# Reading a minibinder's interface with an N-acetyltransferase

The starting design is a helical minibinder of 64 residues that sits against an N-acetyltransferase from Erythrobacter aureus, mainly through its first loop and its second and third helices.

Target sequence: MKVERIEIERQNSADSGAYLAVGASGTEAGKLTWTLRDGARDAQHTIVPSHMRGHGIAARLVDALIEDARREGFTIIPSCSYVAAQFERHPEWADLRA

Starting binder sequence: SDRELERLIDEEARKAGQTGLDGADILNIARTPEEAERAMRHFPPEDRPFFEALIRVLRARAAQ

Computed backbone of the complex, before any changes:
Amino acid sequence: MKVERIEIERQNSADSGAYLAVGASGTEAGKLTWTLRDGARDAQHTIVPSHMRGHGIAARLVDALIEDARREGFTIIPSCSYVAAQFERHPEWADLRA
Amino acid sequence: SDRELERLIDEEARKAGQTGLDGADILNIARTPEEAERAMRHFPPEDRPFFEALIRVLRARAAQ
């Protein structure tokens, strides 16, 4: 069984940040960007290059955001279409929604 | 299987020009035709052709 290694890295600034999916060669395989709004992380864009399809990267990026929200205690504004759809499918995340 | 369904969905996404989301990503937001209709509401109108194709795939799978 062959599984491509994708790791999620975090880039945080004072008022914004990103989750970066990085492949084994260090190539960026996708990202989820956010800006800080009234203490919540406004998840604005989820972007996966077409050549990185087939790896479920968008779902992995959202999972990382959710894990951080639970651990760090922030809420999320699901401005990105994919993140909003994920929240609708996950009623157990409702307390994380800003 | 989920793998076969993922491949079918990925093919439809490619045909529709849907960027960034593969079959595994789509199955995380929609596994039934009803879920696909609800998910579609979060996406801009240019994604409607993909979601209509997704609904057809999910309906065909459920009929098997």

Binder D10, Q18 and L21 gather around target R53, while binder D22 and D25 hydrogen-bond to the target backbone from G54 to A59. Binder I29, E35, R38, R41, H42 and F43 meet the target helix that runs from S81 to R89.

Every structure and binding outcome here is computed rather than measured. Each replacement is made in the working design, the best so far, and compared with it.

## D10E

Does D10E favour or disfavour complex formation? It is predicted to disfavour it. Binder D10 forms a salt bridge with target R53 and hydrogen-bonds to it through its own backbone. Glutamate keeps neither contact, and binder Q18 and L21 lose their backbone bonds to that arginine too. With charge unchanged, side-chain length seems to matter.

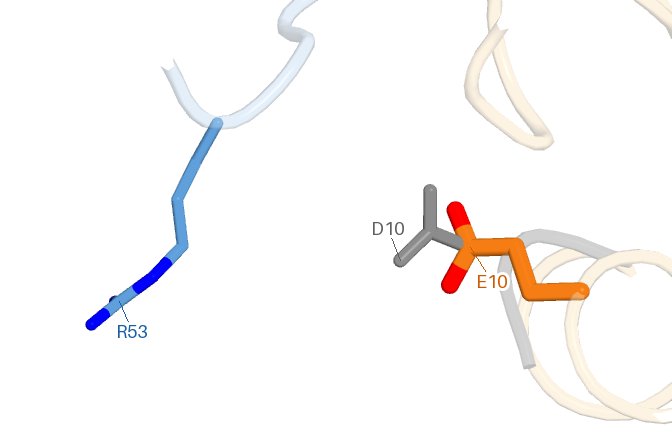
D10E beside target R53, with the old side chain gray, the new one orange and the target blue. Here and below, any dashes link polar atoms that lie close in one sampled model; the text goes by what most predictions agree on, which may be fewer bonds.

## L54M

What is the best estimate of how L54M affects binding? It weakens it, by this computed estimate. Neither side chain, in the binder's fourth helix, touches the target steadily. Elsewhere, binder T19, I26 and N28 gain contacts, while binder D10 loses its salt bridge and Q18 its hydrogen bond to target R53. The effect is probably indirect.

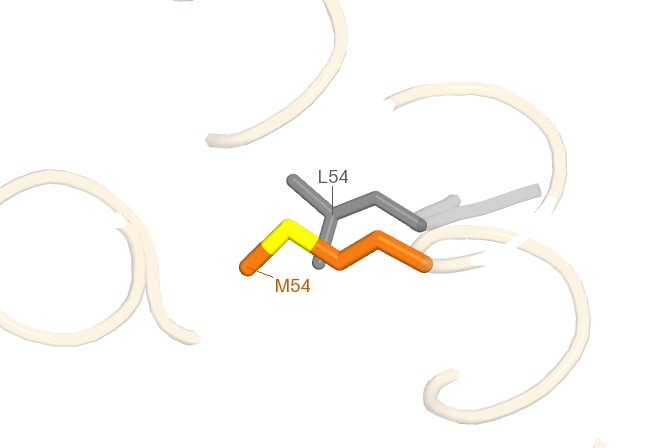
L54M, with no target residue near enough to draw.

## D25M

Is the D25M variant at least as good as the working design? No, it is predicted to fall far short. Binder D25, in the second helix, rests against target G56, A58 and Y82 and hydrogen-bonds to the backbone of target I57, A58 and A59. Aspartate suits the exposed amides at the start of a helix. Methionine cannot cap them in that way, which may explain why this design has no reliable placement.

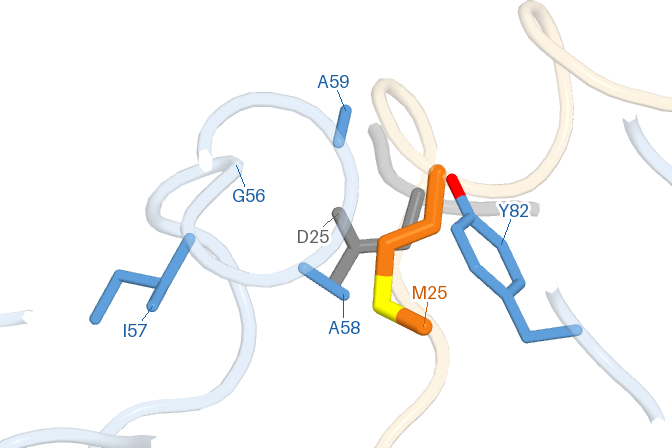
D25M with target G56, I57, A58, A59 and Y82.

## D22T

Is complex formation helped or hindered by D22T? Hindered, according to the prediction. From the binder's first loop, D22 hydrogen-bonds to the backbone of target G54, H55 and G56. The threonine design's position is uncertain, but a neutral, branched side chain is probably a poor substitute for a carboxylate in this target loop.

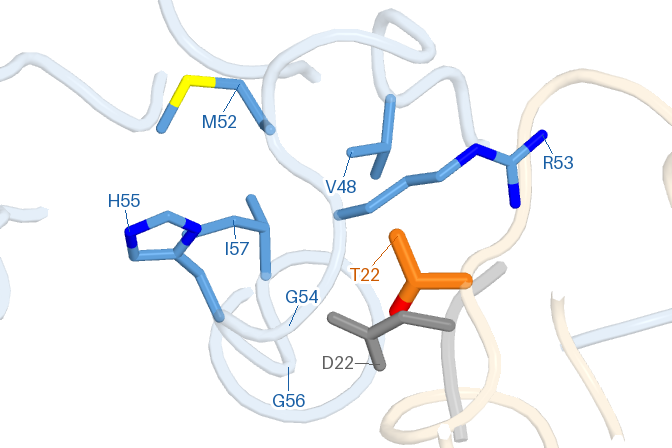
D22T with target V48 and the stretch from M52 to I57.

## D10L

Should D10L strengthen, weaken or preserve binding? It is expected to weaken it greatly. Leucine cannot form the salt bridge from the binder's first helix to target R53, and no dependable arrangement of the complex emerges. Together with D10E, this suggests that the position needs both aspartate's charge and its short reach.

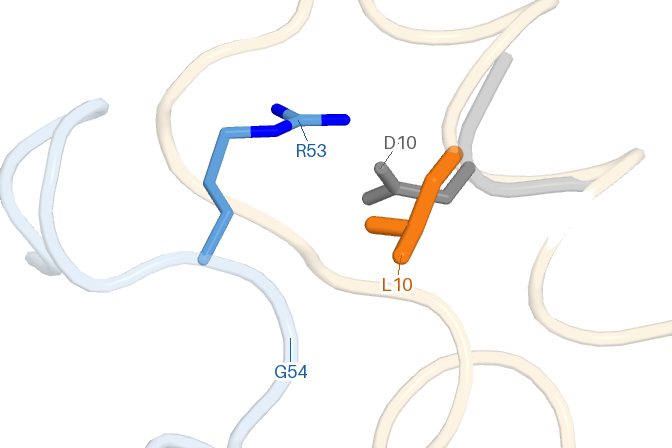
D10L laid onto the earlier design's pose, near target R53 and G54.

## G20N

Does the G20N variant clear the bar set by the working design? Yes, and it is predicted to surpass it. Glycine in the binder's first loop only grazes target V48, R53 and A58. Asparagine hydrogen-bonds to the backbone of target T46 and V48, and binder T19 gains a backbone bond to target R53. The amide appears to extend the interface onto a target strand. G20N is carried forward.

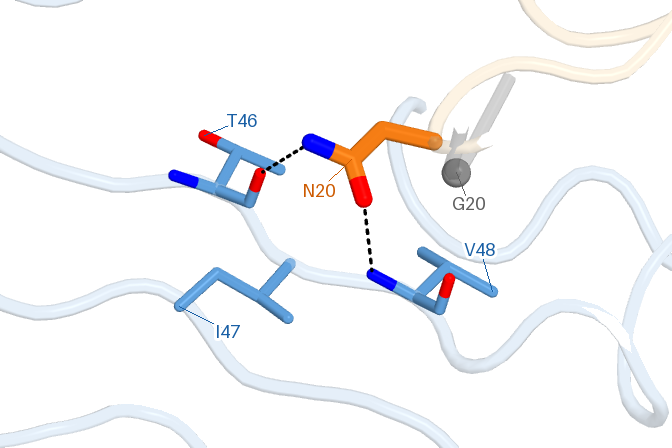
G20N with target T46, I47 and V48.

## F43L

Is the complex favoured or disfavoured by F43L? Strongly disfavoured, in the prediction. Binder F43, in the loop after the third helix, lies against target S81. With leucine, the binder cannot be placed with confidence. The broad aromatic ring may supply packing, against the target or within the binder, that leucine cannot reproduce.

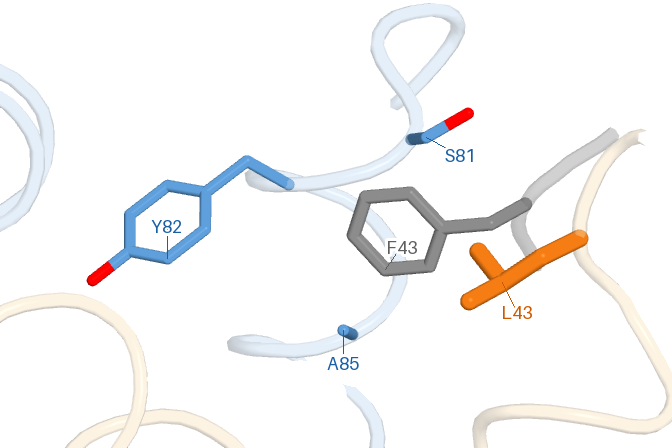
F43L overlaid on the earlier design's pose, with target S81, Y82 and A85.

## L21V

What is L21V likely to do to binding? Weaken it greatly, by the computed estimate. Valine keeps the binder loop's backbone bond to target R53 but loses leucine's packing on target Y82. Bonds from binder N20 to target T46 and from binder D25 to target I57 also disappear. Valine seems too short to reach the tyrosine and seat the loop.

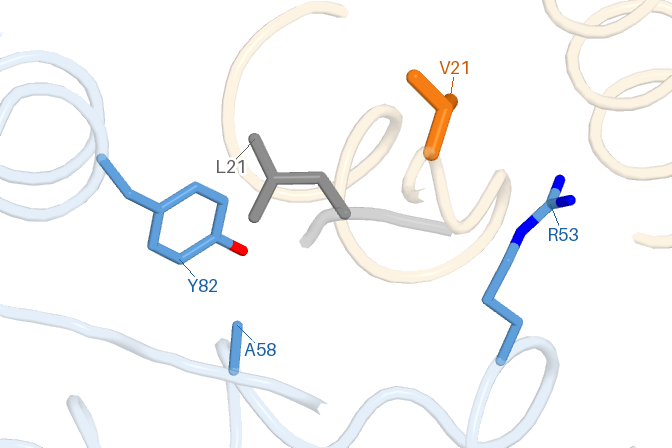
L21V with target R53, A58 and Y82.

## E35G

Does the E35G variant measure up to the working design? No, its predicted binding falls far short. Binder E35, in the third helix, packs against target R89 and forms a salt bridge with it. Glycine does neither, and binder L21 loses its bond to target R53, although binder N28 gains one to target Q86. Lost contact and a more flexible helix could both contribute.

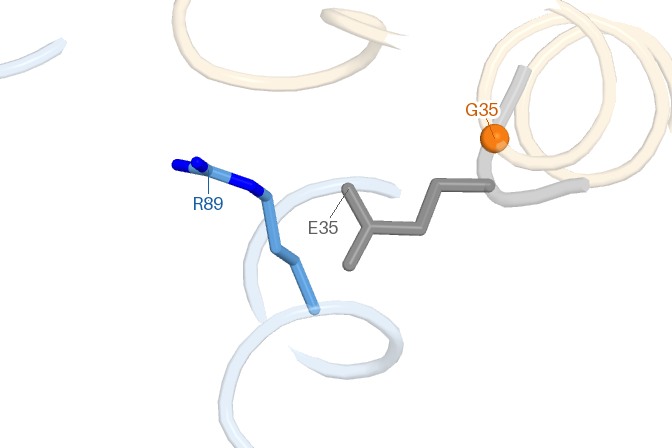
E35G beside target R89.

## N28H

Does N28H favour or disfavour formation of the complex? It is computed to favour it. In the binder's second helix, histidine does what asparagine does: it leans on target A59 and bonds through its backbone to target R89. These unchanged contacts do not explain the gain. N28H joins G20N in the working design.

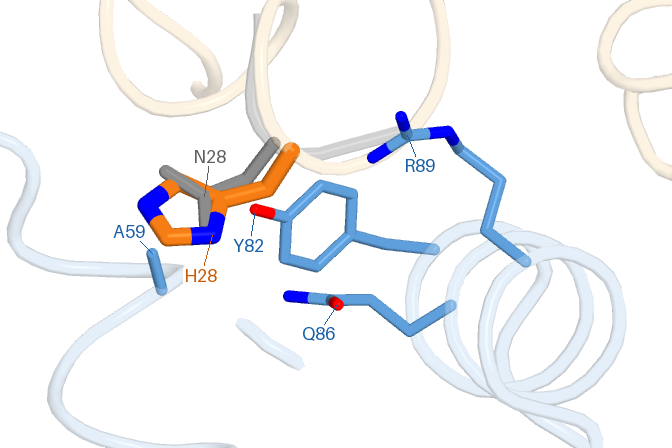
N28H with target A59, Y82, Q86 and R89.

## L27A

Would L27A strengthen, weaken or preserve binding? The prediction is that it weakens it. Both leucine and alanine at this second-helix position only brush target R89, so the interface offers no clear reason. The larger side chain may support the binder's own fold.

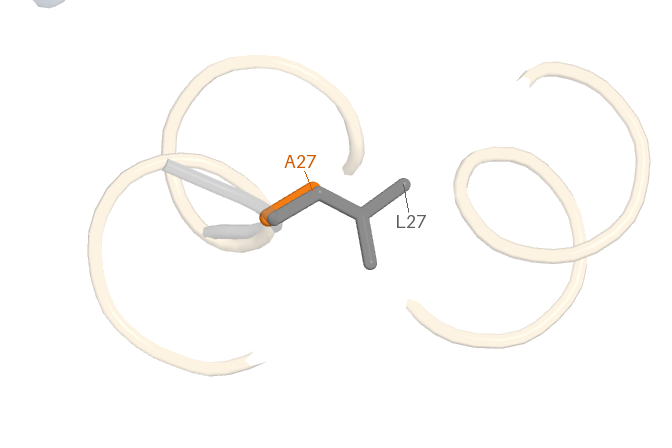
L27A, with no target residue close enough to show.

## E35Q

Is the E35Q variant at least the equal of the working design? Yes, it roughly matches it in the prediction. Glutamine gives up the salt bridge but still packs against target R89. Set beside E35G, this suggests that a long, helix-friendly side chain matters more here than charge. The working design keeps E35.

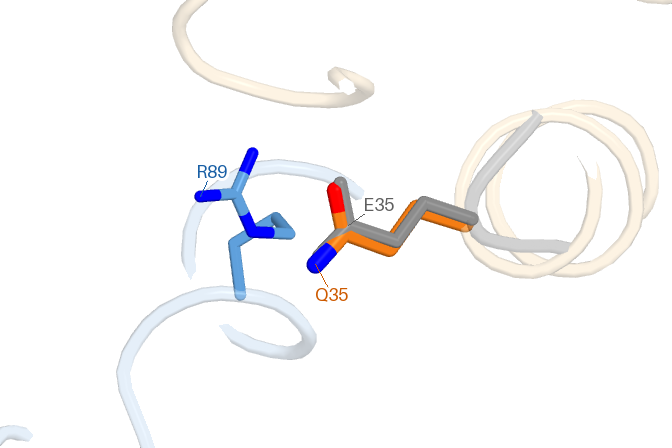
E35Q beside target R89.

## A13K

How does A13K bear on complex formation? It is predicted to disfavour it strongly. Alanine in the binder's first helix scarcely meets target R53. Lysine puts a positive charge near that arginine, and binder L21 loses its backbone bond to it. Repulsion or crowding probably disturbs a target residue on which much of the interface converges.

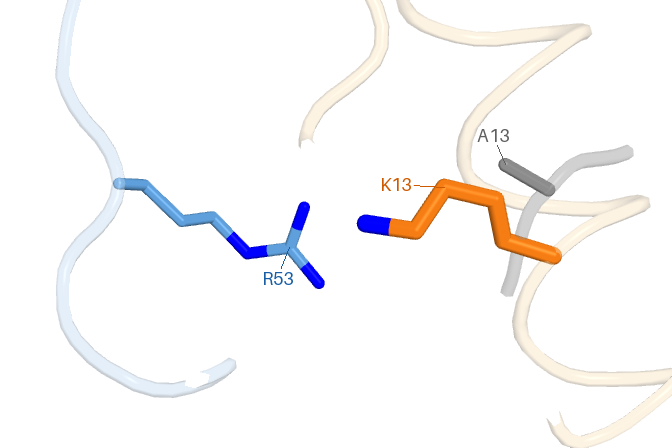
A13K beside target R53.

## A39Q

What is the best estimate for binding with A39Q? It is expected to stay about the same. Alanine in the binder's third helix makes only glancing contact with target A85 and E88. Glutamine packs on target A85 and hydrogen-bonds to its backbone, and binder F43 also reaches that alanine. However, binder E35 loses its packing on target R89, so the changes may cancel. The replacement is not kept.

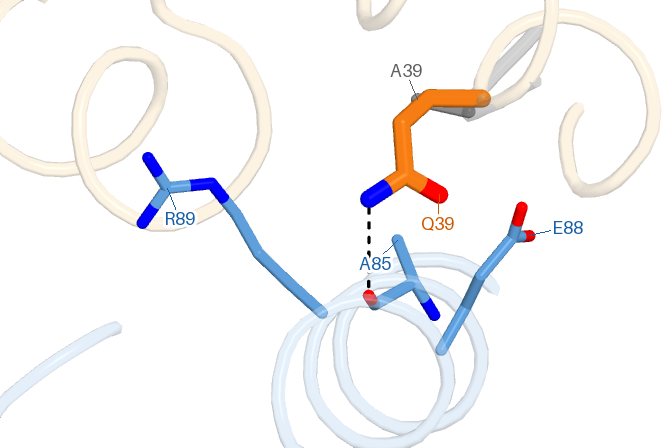
A39Q with target A85, E88 and R89.

## P44G

Does the P44G variant reach the working design's standard? Yes, it is predicted to be about level. Proline, in the loop after the binder's third helix, hardly touches target S81, and glycine makes no lasting contact. There seems to be little to lose here, and binder P44 stays.

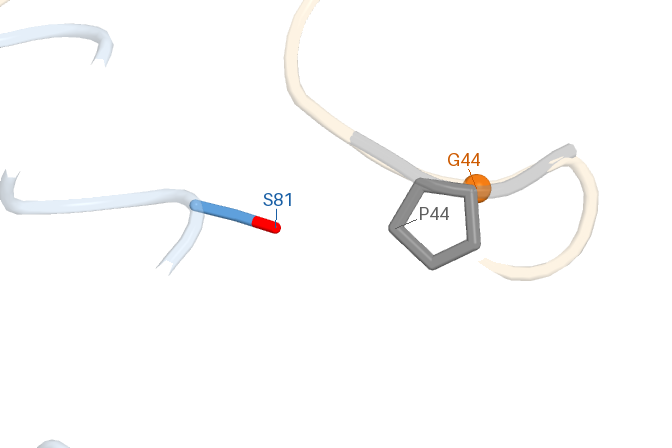
P44G near target S81.

## N20D

Is complex formation favoured or disfavoured by N20D? Heavily disfavoured, as modelled. In the working design, binder N20 hydrogen-bonds to the backbone of target T46 and V48 and lies against target I47. Aspartate merely skims target V48. Though similar in shape, it lacks asparagine's hydrogen-bond donor, and its charge is probably unwelcome beside backbone carbonyls.

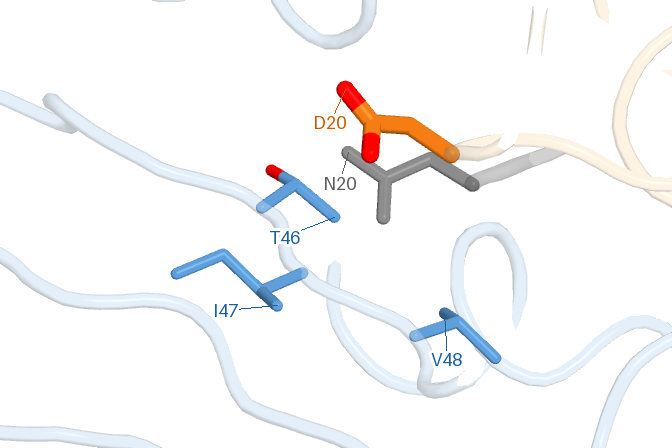
N20D with target T46, I47 and V48.

## H42F

Is H42F likely to strengthen, weaken or preserve binding? It roughly preserves it, by the computed estimate. At the end of the binder's third helix, both residues pack on target A84 and A85 and bond through their backbone to target S81. Phenylalanine trades the hydrogen bond to target E88 for packing, so either ring appears to serve. Binder H42 is retained.

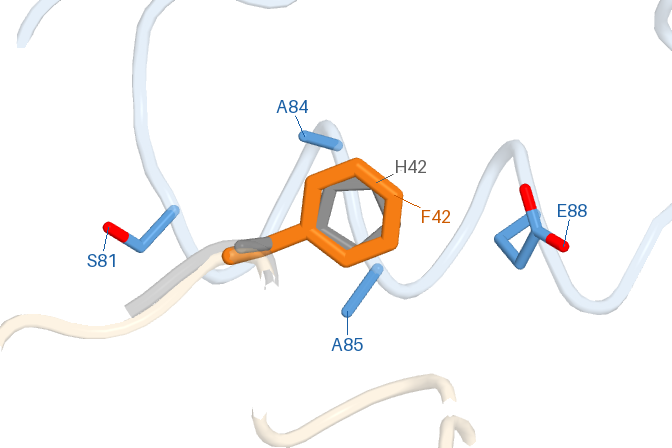
H42F with target S81, A84, A85 and E88.

## R14D

Does the R14D variant hold its own against the working design? Yes, the two are predicted to be comparable. Arginine in the binder's first helix sits near the like charge of target R53, whereas aspartate forms a salt bridge with it. The new pair may add little because binder D10 already partners that arginine. The replacement is not carried forward.

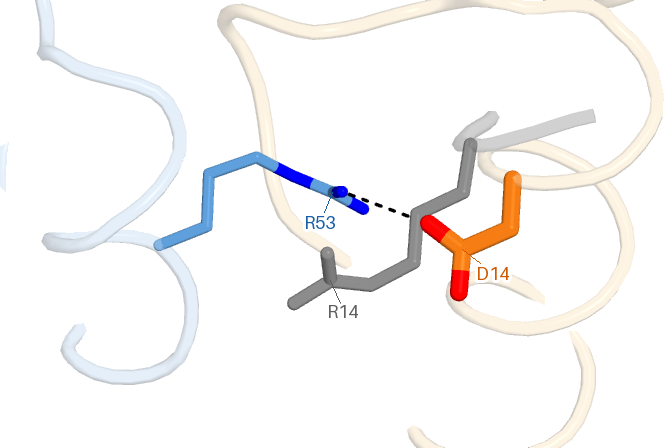
R14D beside target R53.

## R31K

Does R31K favour or disfavour the complex? Neither; predicted formation is essentially unaffected. In the loop after the binder's second helix, lysine adds some packing on target R89 but leaves a positive charge beside it, as arginine does. The similar chemistry fits the similar outcome, and binder R31 remains.

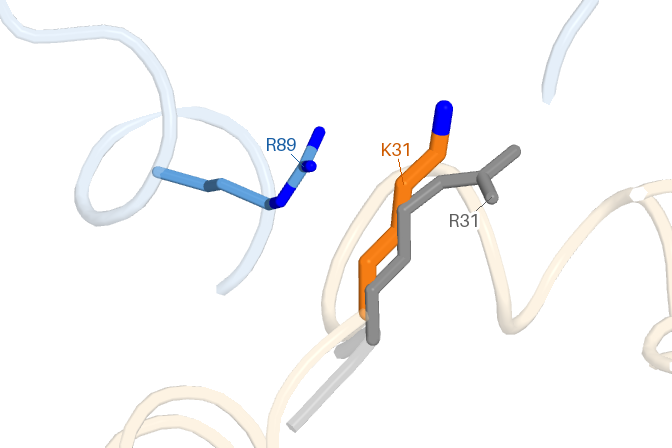
R31K beside target R89.

## The final design and what the target wants

The best design is G20N+N28H, predicted to bind far better than the starting design and with a confidently modelled interface.

Final binder sequence: SDRELERLIDEEARKAGQTNLDGADILHIARTPEEAERAMRHFPPEDRPFFEALIRVLRARAAQ

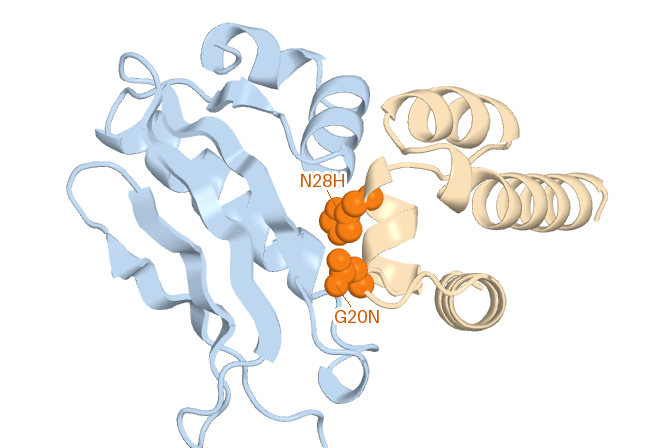
The whole final complex, with the target pale blue, the binder pale orange and the G20N+N28H side chains as orange spheres.

The predictions favour short polar side chains fitted to the target's backbone: aspartates at binder positions 22 and 25 for target G54 to A59, and a neutral asparagine at binder position 20 for target T46 and V48. Target R53 is best served by binder D10 together with the backbone of the binder's first loop.

Along the target helix from S81 to R89, they favour side chains large enough to pack: leucine at binder position 21, phenylalanine at 43, glutamate or glutamine at 35, and histidine or phenylalanine at 42. Binder I29 also packs here but is untested. Histidine is preferred to asparagine at binder position 28, for reasons the contacts leave open.

The predictions argue against replacing the aspartates at binder positions 10, 22 and 25, and against lysine at 13, aspartate at 20, valine at 21, glycine at 35 or leucine at 43. They also favour keeping binder L27 and L54, despite little or no target contact. An added hydrogen bond or salt bridge, as with A39Q or R14D, does not by itself improve predicted binding.